# Side-chain replacements in a minibinder against GrpE

The target is protein GrpE from Planctomycetaceae.

Target sequence: MNLVRDLLPGLDNLQRGLRAAETTGNLEELVNGMEMVFGQFEGILRSHAALPIEAVGRPFDPNLHEAVQQLPSQEHPAMTVIQELERGYILHDRVVRPSKVIVSSGTAAEADANKAESENASDA

Starting binder sequence: SAEEEAEAKATAEEIRDLRDRLVRLIRNGKEASARSLRKAEEMAEILRVAYDLVRREYERLRRQQ

Structure prediction before any mutation:
Amino acid sequence: MNLVRDLLPGLDNLQRGLRAAETTGNLEELVNGMEMVFGQFEGILRSHAALPIEAVGRPFDPNLHEAVQQLPSQEHPAMTVIQELERGYILHDRVVRPSKVIVSSGTAAEADANKAESENASDA
Amino acid sequence: SAEEEAEAKATAEEIRDLRDRLVRLIRNGKEASARSLRKAEEMAEILRVAYDLVRREYERLRRQQ
Repeated sequence: MNLVRDLLPGLDNLQRGLRAAETTGNLEELVNGMEMVFGQFEGILRSHAALPIEAVGRPFDPNLHEAVQQLPSQEHPAMTVIQELERGYILHDRVVRPSKVIVSSGTAAEADANKAESENASDA
Repeated sequence: SAEEEAEAKATAEEIRDLRDRLVRLIRNGKEASARSLRKAEEMAEILRVAYDLVRREYERLRRQQ
């Protein structure tokens, strides 16, 4: 399957859509008019095994994700991705780029347990 | 082949140009809704991935020469 040739029809459509949007300055018309073309692009990339990395709600995986920040979260245990800042992609079995994410430092219960453990160590 | 290599190179350049133009529309789209800005940014990311894949194909074909 030839990735380059699969993309060509969509590129022609995108050229026309961008030209029109540049004339009007109307980004919303571009988004609405080109949504199907971009769906086709995603399908083509997926058929060549270029898949978006799923991040939010998944356990942090340093092979797939780059953690740029940690925050506490009521909904997610420690080392769970809670927010995606930048989408990563895999091609076949190789990471093209990792997702940049914010991970949970833990729930309130985990934070309380850690604090209690630290305070107990000080008292001992 | 040289034909496949040239096609891949030209396609990568076209994708890069289209992405750059889309990014400019995003930056100039001050009256667009948050939803439309988010969707446009997703579209720009799809083009970036497509560029990376086509550029890798170009480099693979070039090395076979």

All structures and binding effects described here are computational predictions, not measurements.

## Design 1: L25->Y

Versus the template (the best design so far, here the starting binder), L25->Y is predicted to bind far worse. In binder helix 1, L25 rests against target A21 and E22. Tyrosine keeps both, reaches target L27 and L30, and hydrogen-bonds to the A21 backbone. However, binder A40 and M43 separate from target L27 and V31, respectively, suggesting that the ring displaces helix 2. L25 is retained.

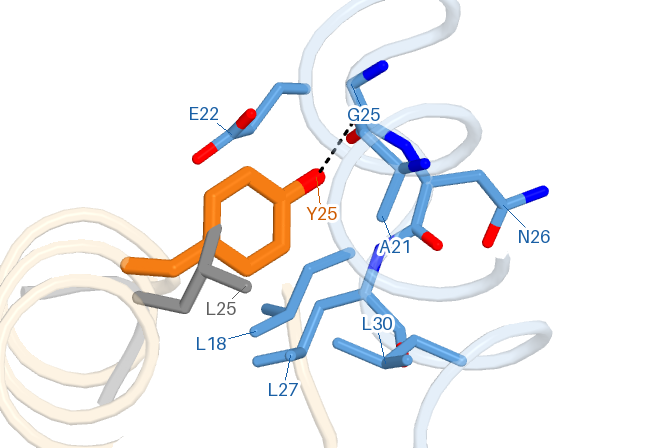
Binder L25->Y beside target A21, E22, L27 and L30, with the old side chain gray, the new one orange and target residues blue. The close-ups each come from a single predicted structure, whose polar contacts are dashed; only those that persist from model to model count as bonds in the text.

## Design 2: T11->V/L47->I/L53->M

Modelled with the target, the T11->V/L47->I/L53->M variant is seemingly a weaker binder than the template. In helix 1, valine touches target V4 as threonine does. In helix 2, position 47 keeps target F38 but trades F41 for L14, while position 53 adds target L3 and H48 to L45 and L91. Binder I46 loses target F38. No single replacement can be blamed, and none is kept.

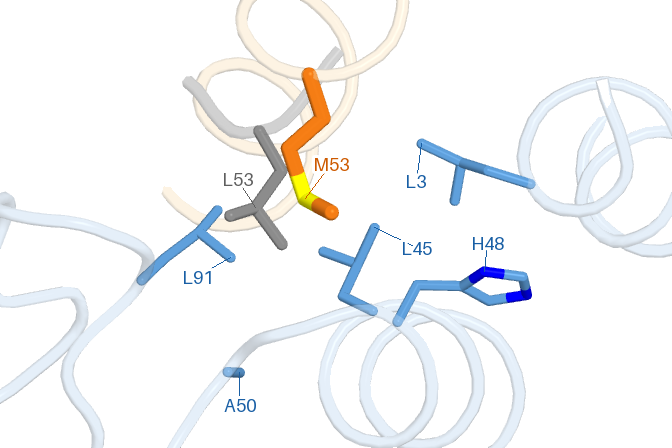
Binder L53->M among target L3, L45, H48 and L91.

## Design 3: R21->Y

R21->Y is a large predicted loss for binding. This helix 1 arginine forms a salt bridge with target E22 and a hydrogen bond with target Q15. Tyrosine lies against target L18 and hydrogen-bonds to E22, but gives up the charge pairing and the bond to Q15. A flexible, positive side chain probably suits this polar patch better, and R21 stays.

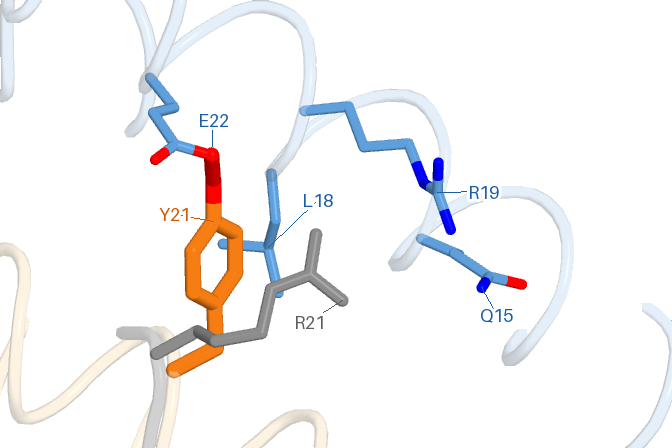
Binder R21->Y with target Q15, L18, R19 and E22.

## Design 4: E42->R

The binder with E42->R is predicted to outbind the template. Neither side chain at this helix 2 position touches the target consistently, so direct contacts do not explain the gain. Elsewhere, binder L18 gains target L11 and binder M43 gains target M34 and E35, while binder I46 loses target F41. The charge reversal may complement acidic target residues such as E35 and E42. This design becomes the template.

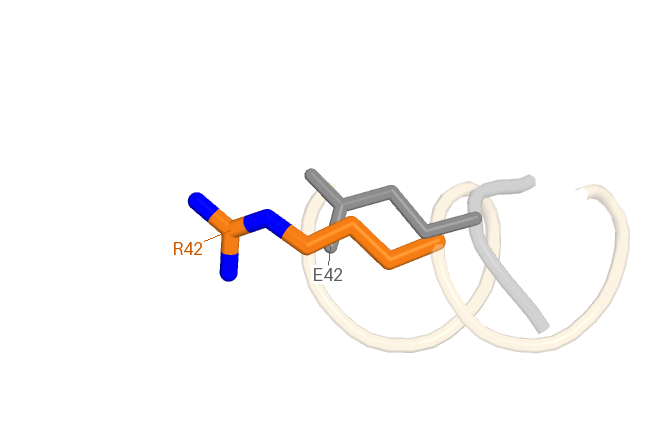
Binder E42->R, with no target residue near enough to be drawn.

## Design 5: E57->K

When E57->K is applied, binding should remain about the same. Glutamate, late in helix 2, has no persistent target partner, whereas lysine hydrogen-bonds to target N2. Such a peripheral bond may be worth little because water competes for both groups. The template keeps E57.

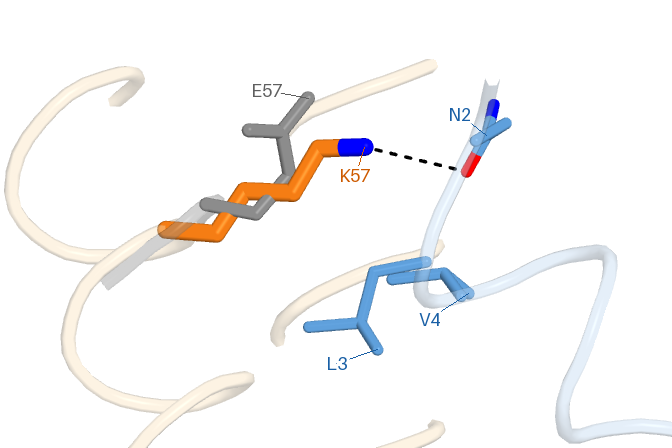
Binder E57->K near target N2, L3 and V4.

## Design 6: M43->R

Compared with the template, M43->R is predicted to bind worse. Methionine extends from helix 2 across target V31, M34, E35 and F38, of which arginine retains only F38. The salt bridge from binder K39 to target E35 also disappears. Despite the nearby acid, this largely nonpolar site appears to prefer a hydrophobic side chain. M43 is retained.

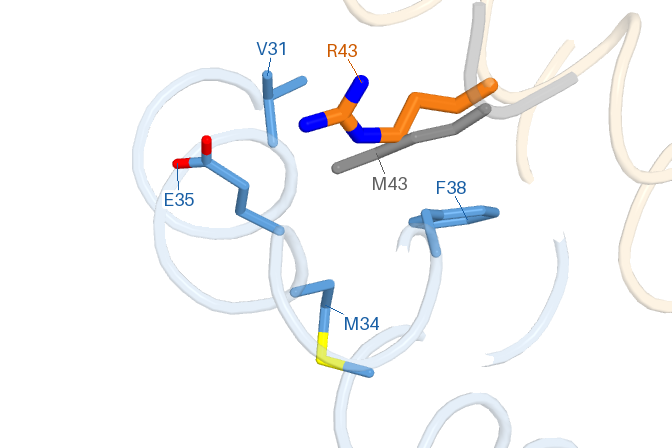
Binder M43->R facing target V31, M34, E35 and F38.

## Design 7: A50->L

The modelled A50->L variant binds about as well as the template. Alanine in helix 2 only grazes target L7 and L45, while leucine settles against both and against F41. There seems to be room for a larger side chain but little benefit in filling it, and the template is unchanged.

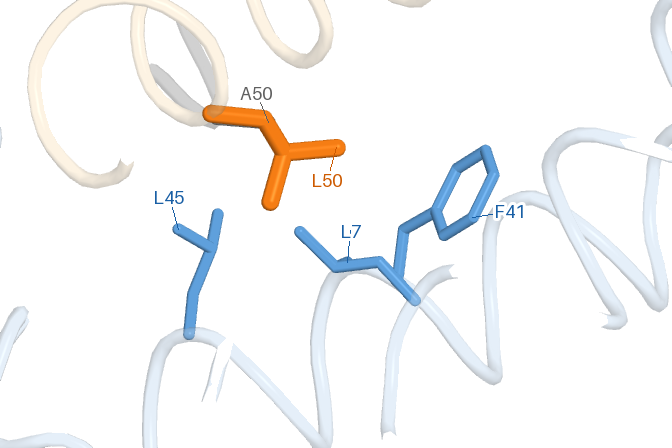
Binder A50->L with target L7, F41 and L45.

## Design 8: I46->S

I46->S is a computed loss for binding. Isoleucine in helix 2 covers target F38 and E42, whereas serine offers only a hydrogen bond to that glutamate. Other contacts shift in both directions, with binder V49 leaving target L45 and binder A50 meeting target F41. The polar bond probably cannot make up for lost nonpolar packing, and I46 stays.

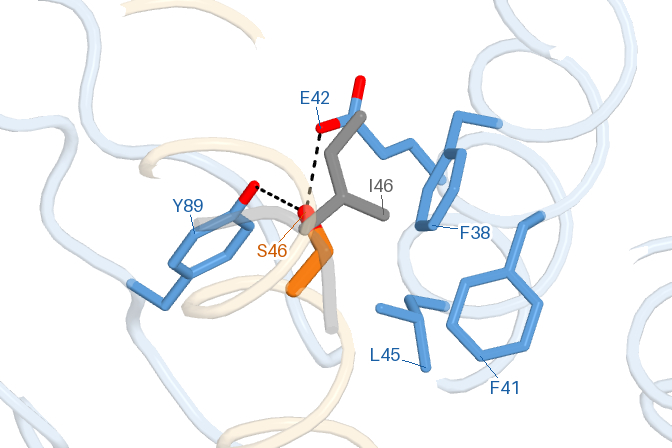
Binder I46->S beside target F38, F41, E42 and L45.

## Design 9: A32->T

The binder with A32->T roughly matches the template in predicted binding. From the loop between the binder's helices, both alanine and threonine touch target L27. The added hydroxyl and methyl groups find no new partner, and the replacement is not carried forward.

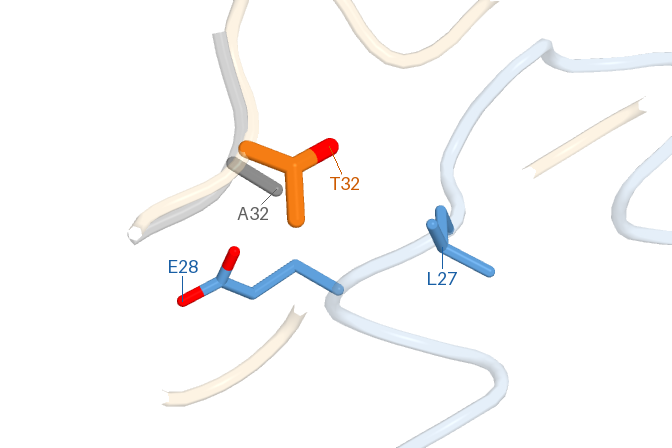
Binder A32->T next to target L27 and E28.

## Design 10: E7->D

With E7->D, binding is expected to persist essentially unchanged. Glutamate in helix 1 contacts target V4 and forms a salt bridge with target R5; the shorter aspartate merely brushes V4. This suggests that the bridge, at one end of the interface, contributes little. The template keeps E7.

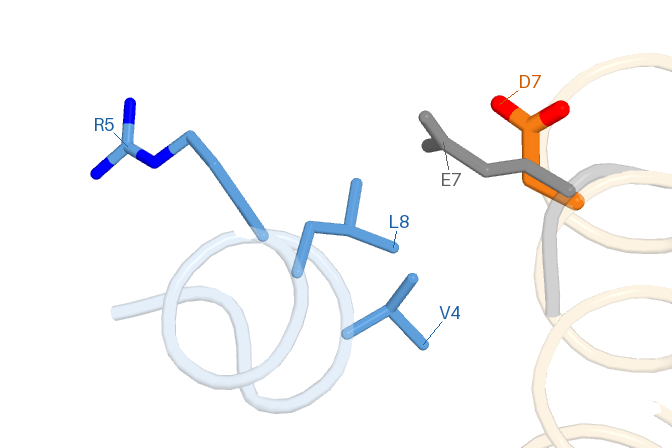
Binder E7->D near target V4, R5 and L8.

## Design 11: L22->Y

Relative to the template, L22->Y is predicted to bind far worse. Leucine in helix 1 makes only glancing contact with target L18, L27 and L30. Tyrosine engages target L18 and L30 more fully, but binder M43 loses target M34 and binder L47 loses target L14. As at position 25, a bulky ring may disturb the seating of helix 2. L22 is retained.

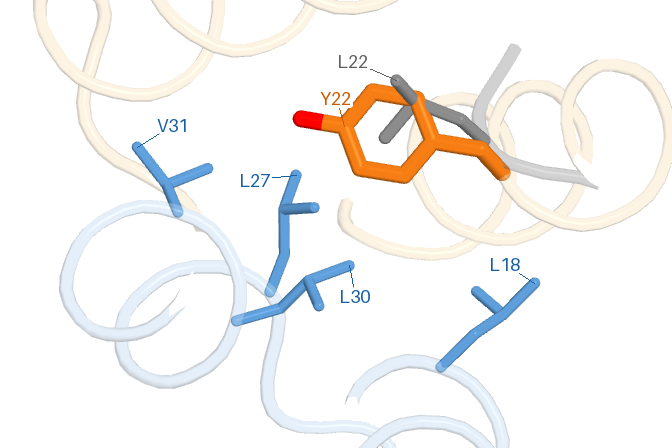
Binder L22->Y among target L18, L27, L30 and V31.

## Design 12: V49->I

In the modelled complex, the V49->I variant is seemingly no different from the template as a binder. Both side chains lie against target L45 and Y89 from helix 2, so the extra carbon reaches nothing new. V49 stays.

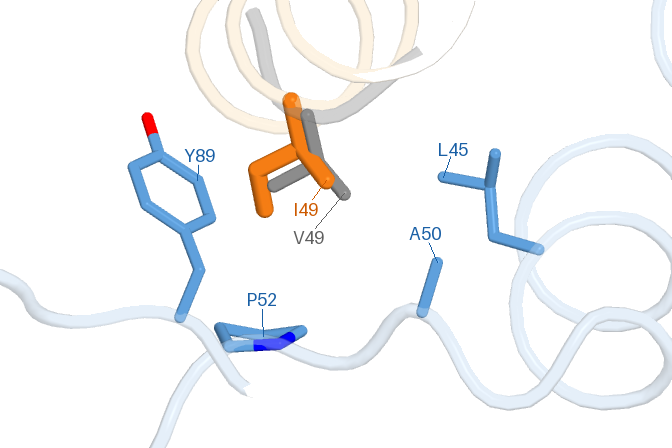
Binder V49->I with target L45, A50, P52 and Y89.

## Design 13: T11->I

T11->I is a large loss for predicted binding. Threonine touches target V4, and isoleucine extends to target L8 and L11 as well. The start of helix 1 gains contacts with target M1 and R5, but binder E7, L18 and R21 lose target V4, L11 and L18, respectively. The larger side chain may shift the helix at the expense of its overall fit. The template keeps T11.

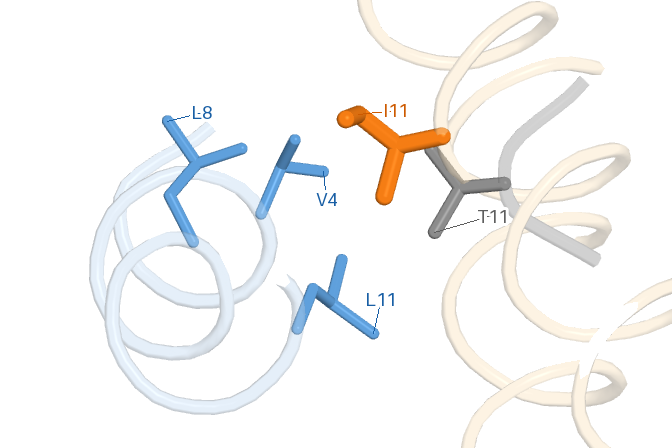
Binder T11->I facing target V4, L8 and L11.

## Design 14: E14->F/K30->P/S36->T

The binder with E14->F/K30->P/S36->T is computed to outbind the template. In helix 1, E14 sits near the like-charged target D12; phenylalanine removes that pairing and lies against target L11 and Q15. Loop position 30 has no stable target contact before or after, though proline may stiffen the turn. In helix 2, threonine keeps serine's contact with target E28 and adds L27 and V31.

Binder I46 also regains target F41, while binder R21 loses its hydrogen bond to target Q15. Reduced repulsion and added packing are plausible causes, but the replacements are not tested separately. All three enter the template.

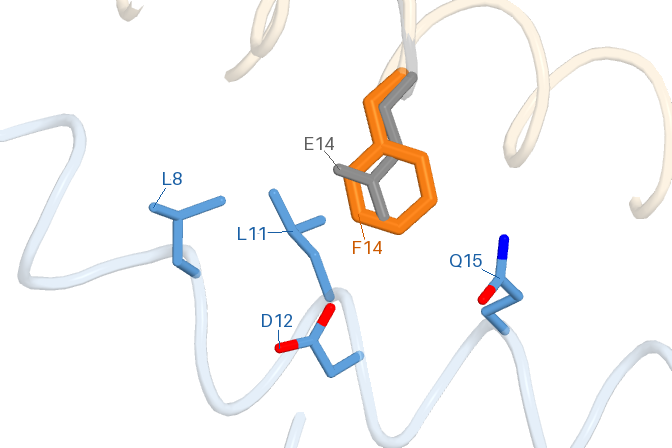
Binder E14->F beside target L8, L11, D12 and Q15.

## Design 15: F14->L/L37->F/L47->Y

When F14->L/L37->F/L47->Y is applied, binding is expected to weaken sharply. Leucine at position 14 keeps target L11 but loses Q15. In helix 2, F37 firms up a marginal contact with target L27, and Y47 keeps target L14 while exchanging F38 for F41. Binder V49 and V54 lose target L45 and L3, respectively. A bulky, hydroxyl-bearing ring may fit the nonpolar center poorly, although the other replacements could also be responsible. None is kept.

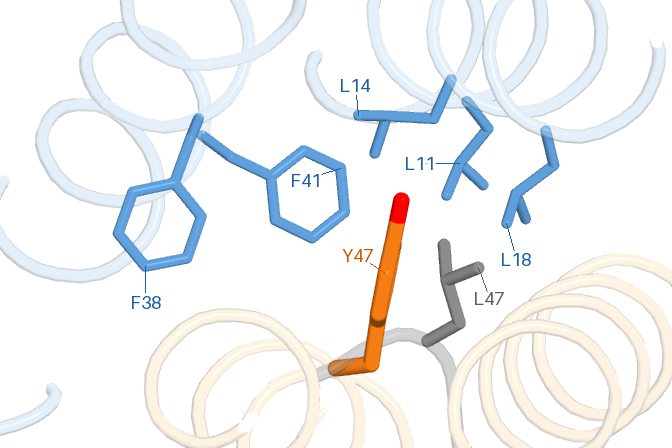
Binder L47->Y among target L11, L14, L18, F38 and F41.

## Design 16: L18->I/K39->M/R48->N

Versus the template, L18->I/K39->M/R48->N is predicted to bind worse. In helix 1, isoleucine keeps target L14, Q15 and L18 but misses L11. In helix 2, methionine exchanges lysine's contact with target V31 and salt bridge to E35 for packing against target M34, E35 and F38. Binder N48 skims target R97, where R48 has no lasting partner. The lost bridge and altered branching may both matter, but their effects cannot be separated. The template stands.

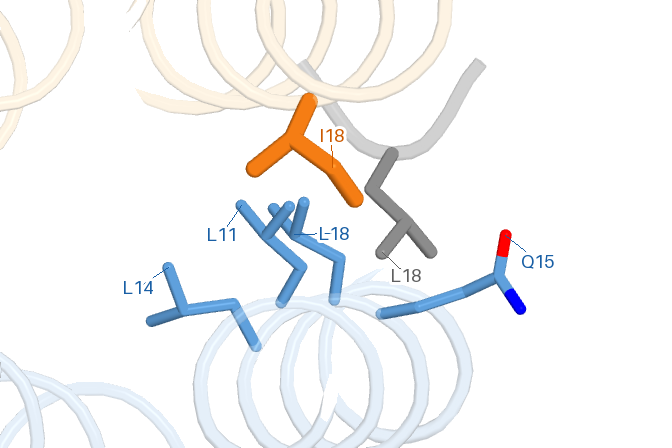
Binder L18->I with target L11, L14, Q15 and L18.

## Final design: E14->F/K30->P/S36->T/E42->R

Design 14, which inherits E42->R from design 4, is the best overall. It is predicted to bind far better than the starting binder, and its interface is modelled with confidence. In this complex, binder R42 forms a salt bridge with target E42, consistent with the charge complementarity proposed earlier.

Final binder sequence: SAEEEAEAKATAEFIRDLRDRLVRLIRNGPEASARTLRKAERMAEILRVAYDLVRREYERLRRQQ

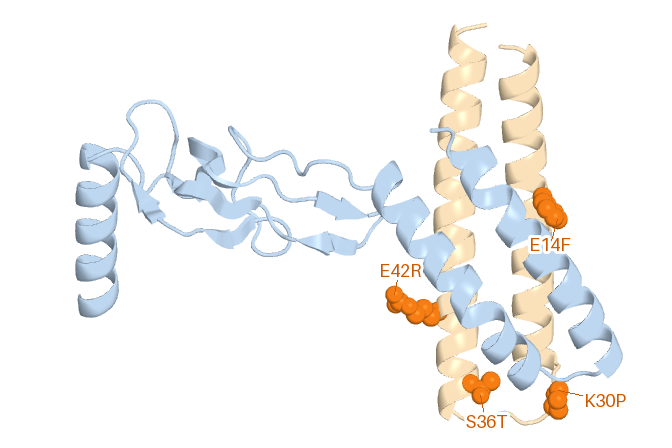
The whole final complex, with the target pale blue, the binder pale orange and the E14->F/K30->P/S36->T/E42->R side chains as orange spheres.

## What the target favors

The predictions favor a hydrophobic face spread over both binder helices. On helix 1, F14, I15 and L18 cover the target surface around L11 and Q15, and L25 meets target A21 and E22. On helix 2, T36 and A40 rest on target L27, while M43, I46 and L47 surround target F38. Positions 43 and 46 give the clearest evidence for nonpolar side chains.

Around this face, the predictions favor positive binder residues opposite target acids: R21 with E22, K39 with E35 and R42 with E42. An uncharged residue at binder position 14, near target D12, also appears useful, although the evidence for positions 14, 36 and 39 comes from combined replacements.

The replacements tried at binder positions 7, 32, 49, 50 and 57 make little predicted difference. The models most strongly disfavor tyrosine at 21, 22 or 25, isoleucine at 11, and the combination containing tyrosine at 47. Added bulk is best avoided where it gains local contacts at the cost of packing elsewhere along the helices.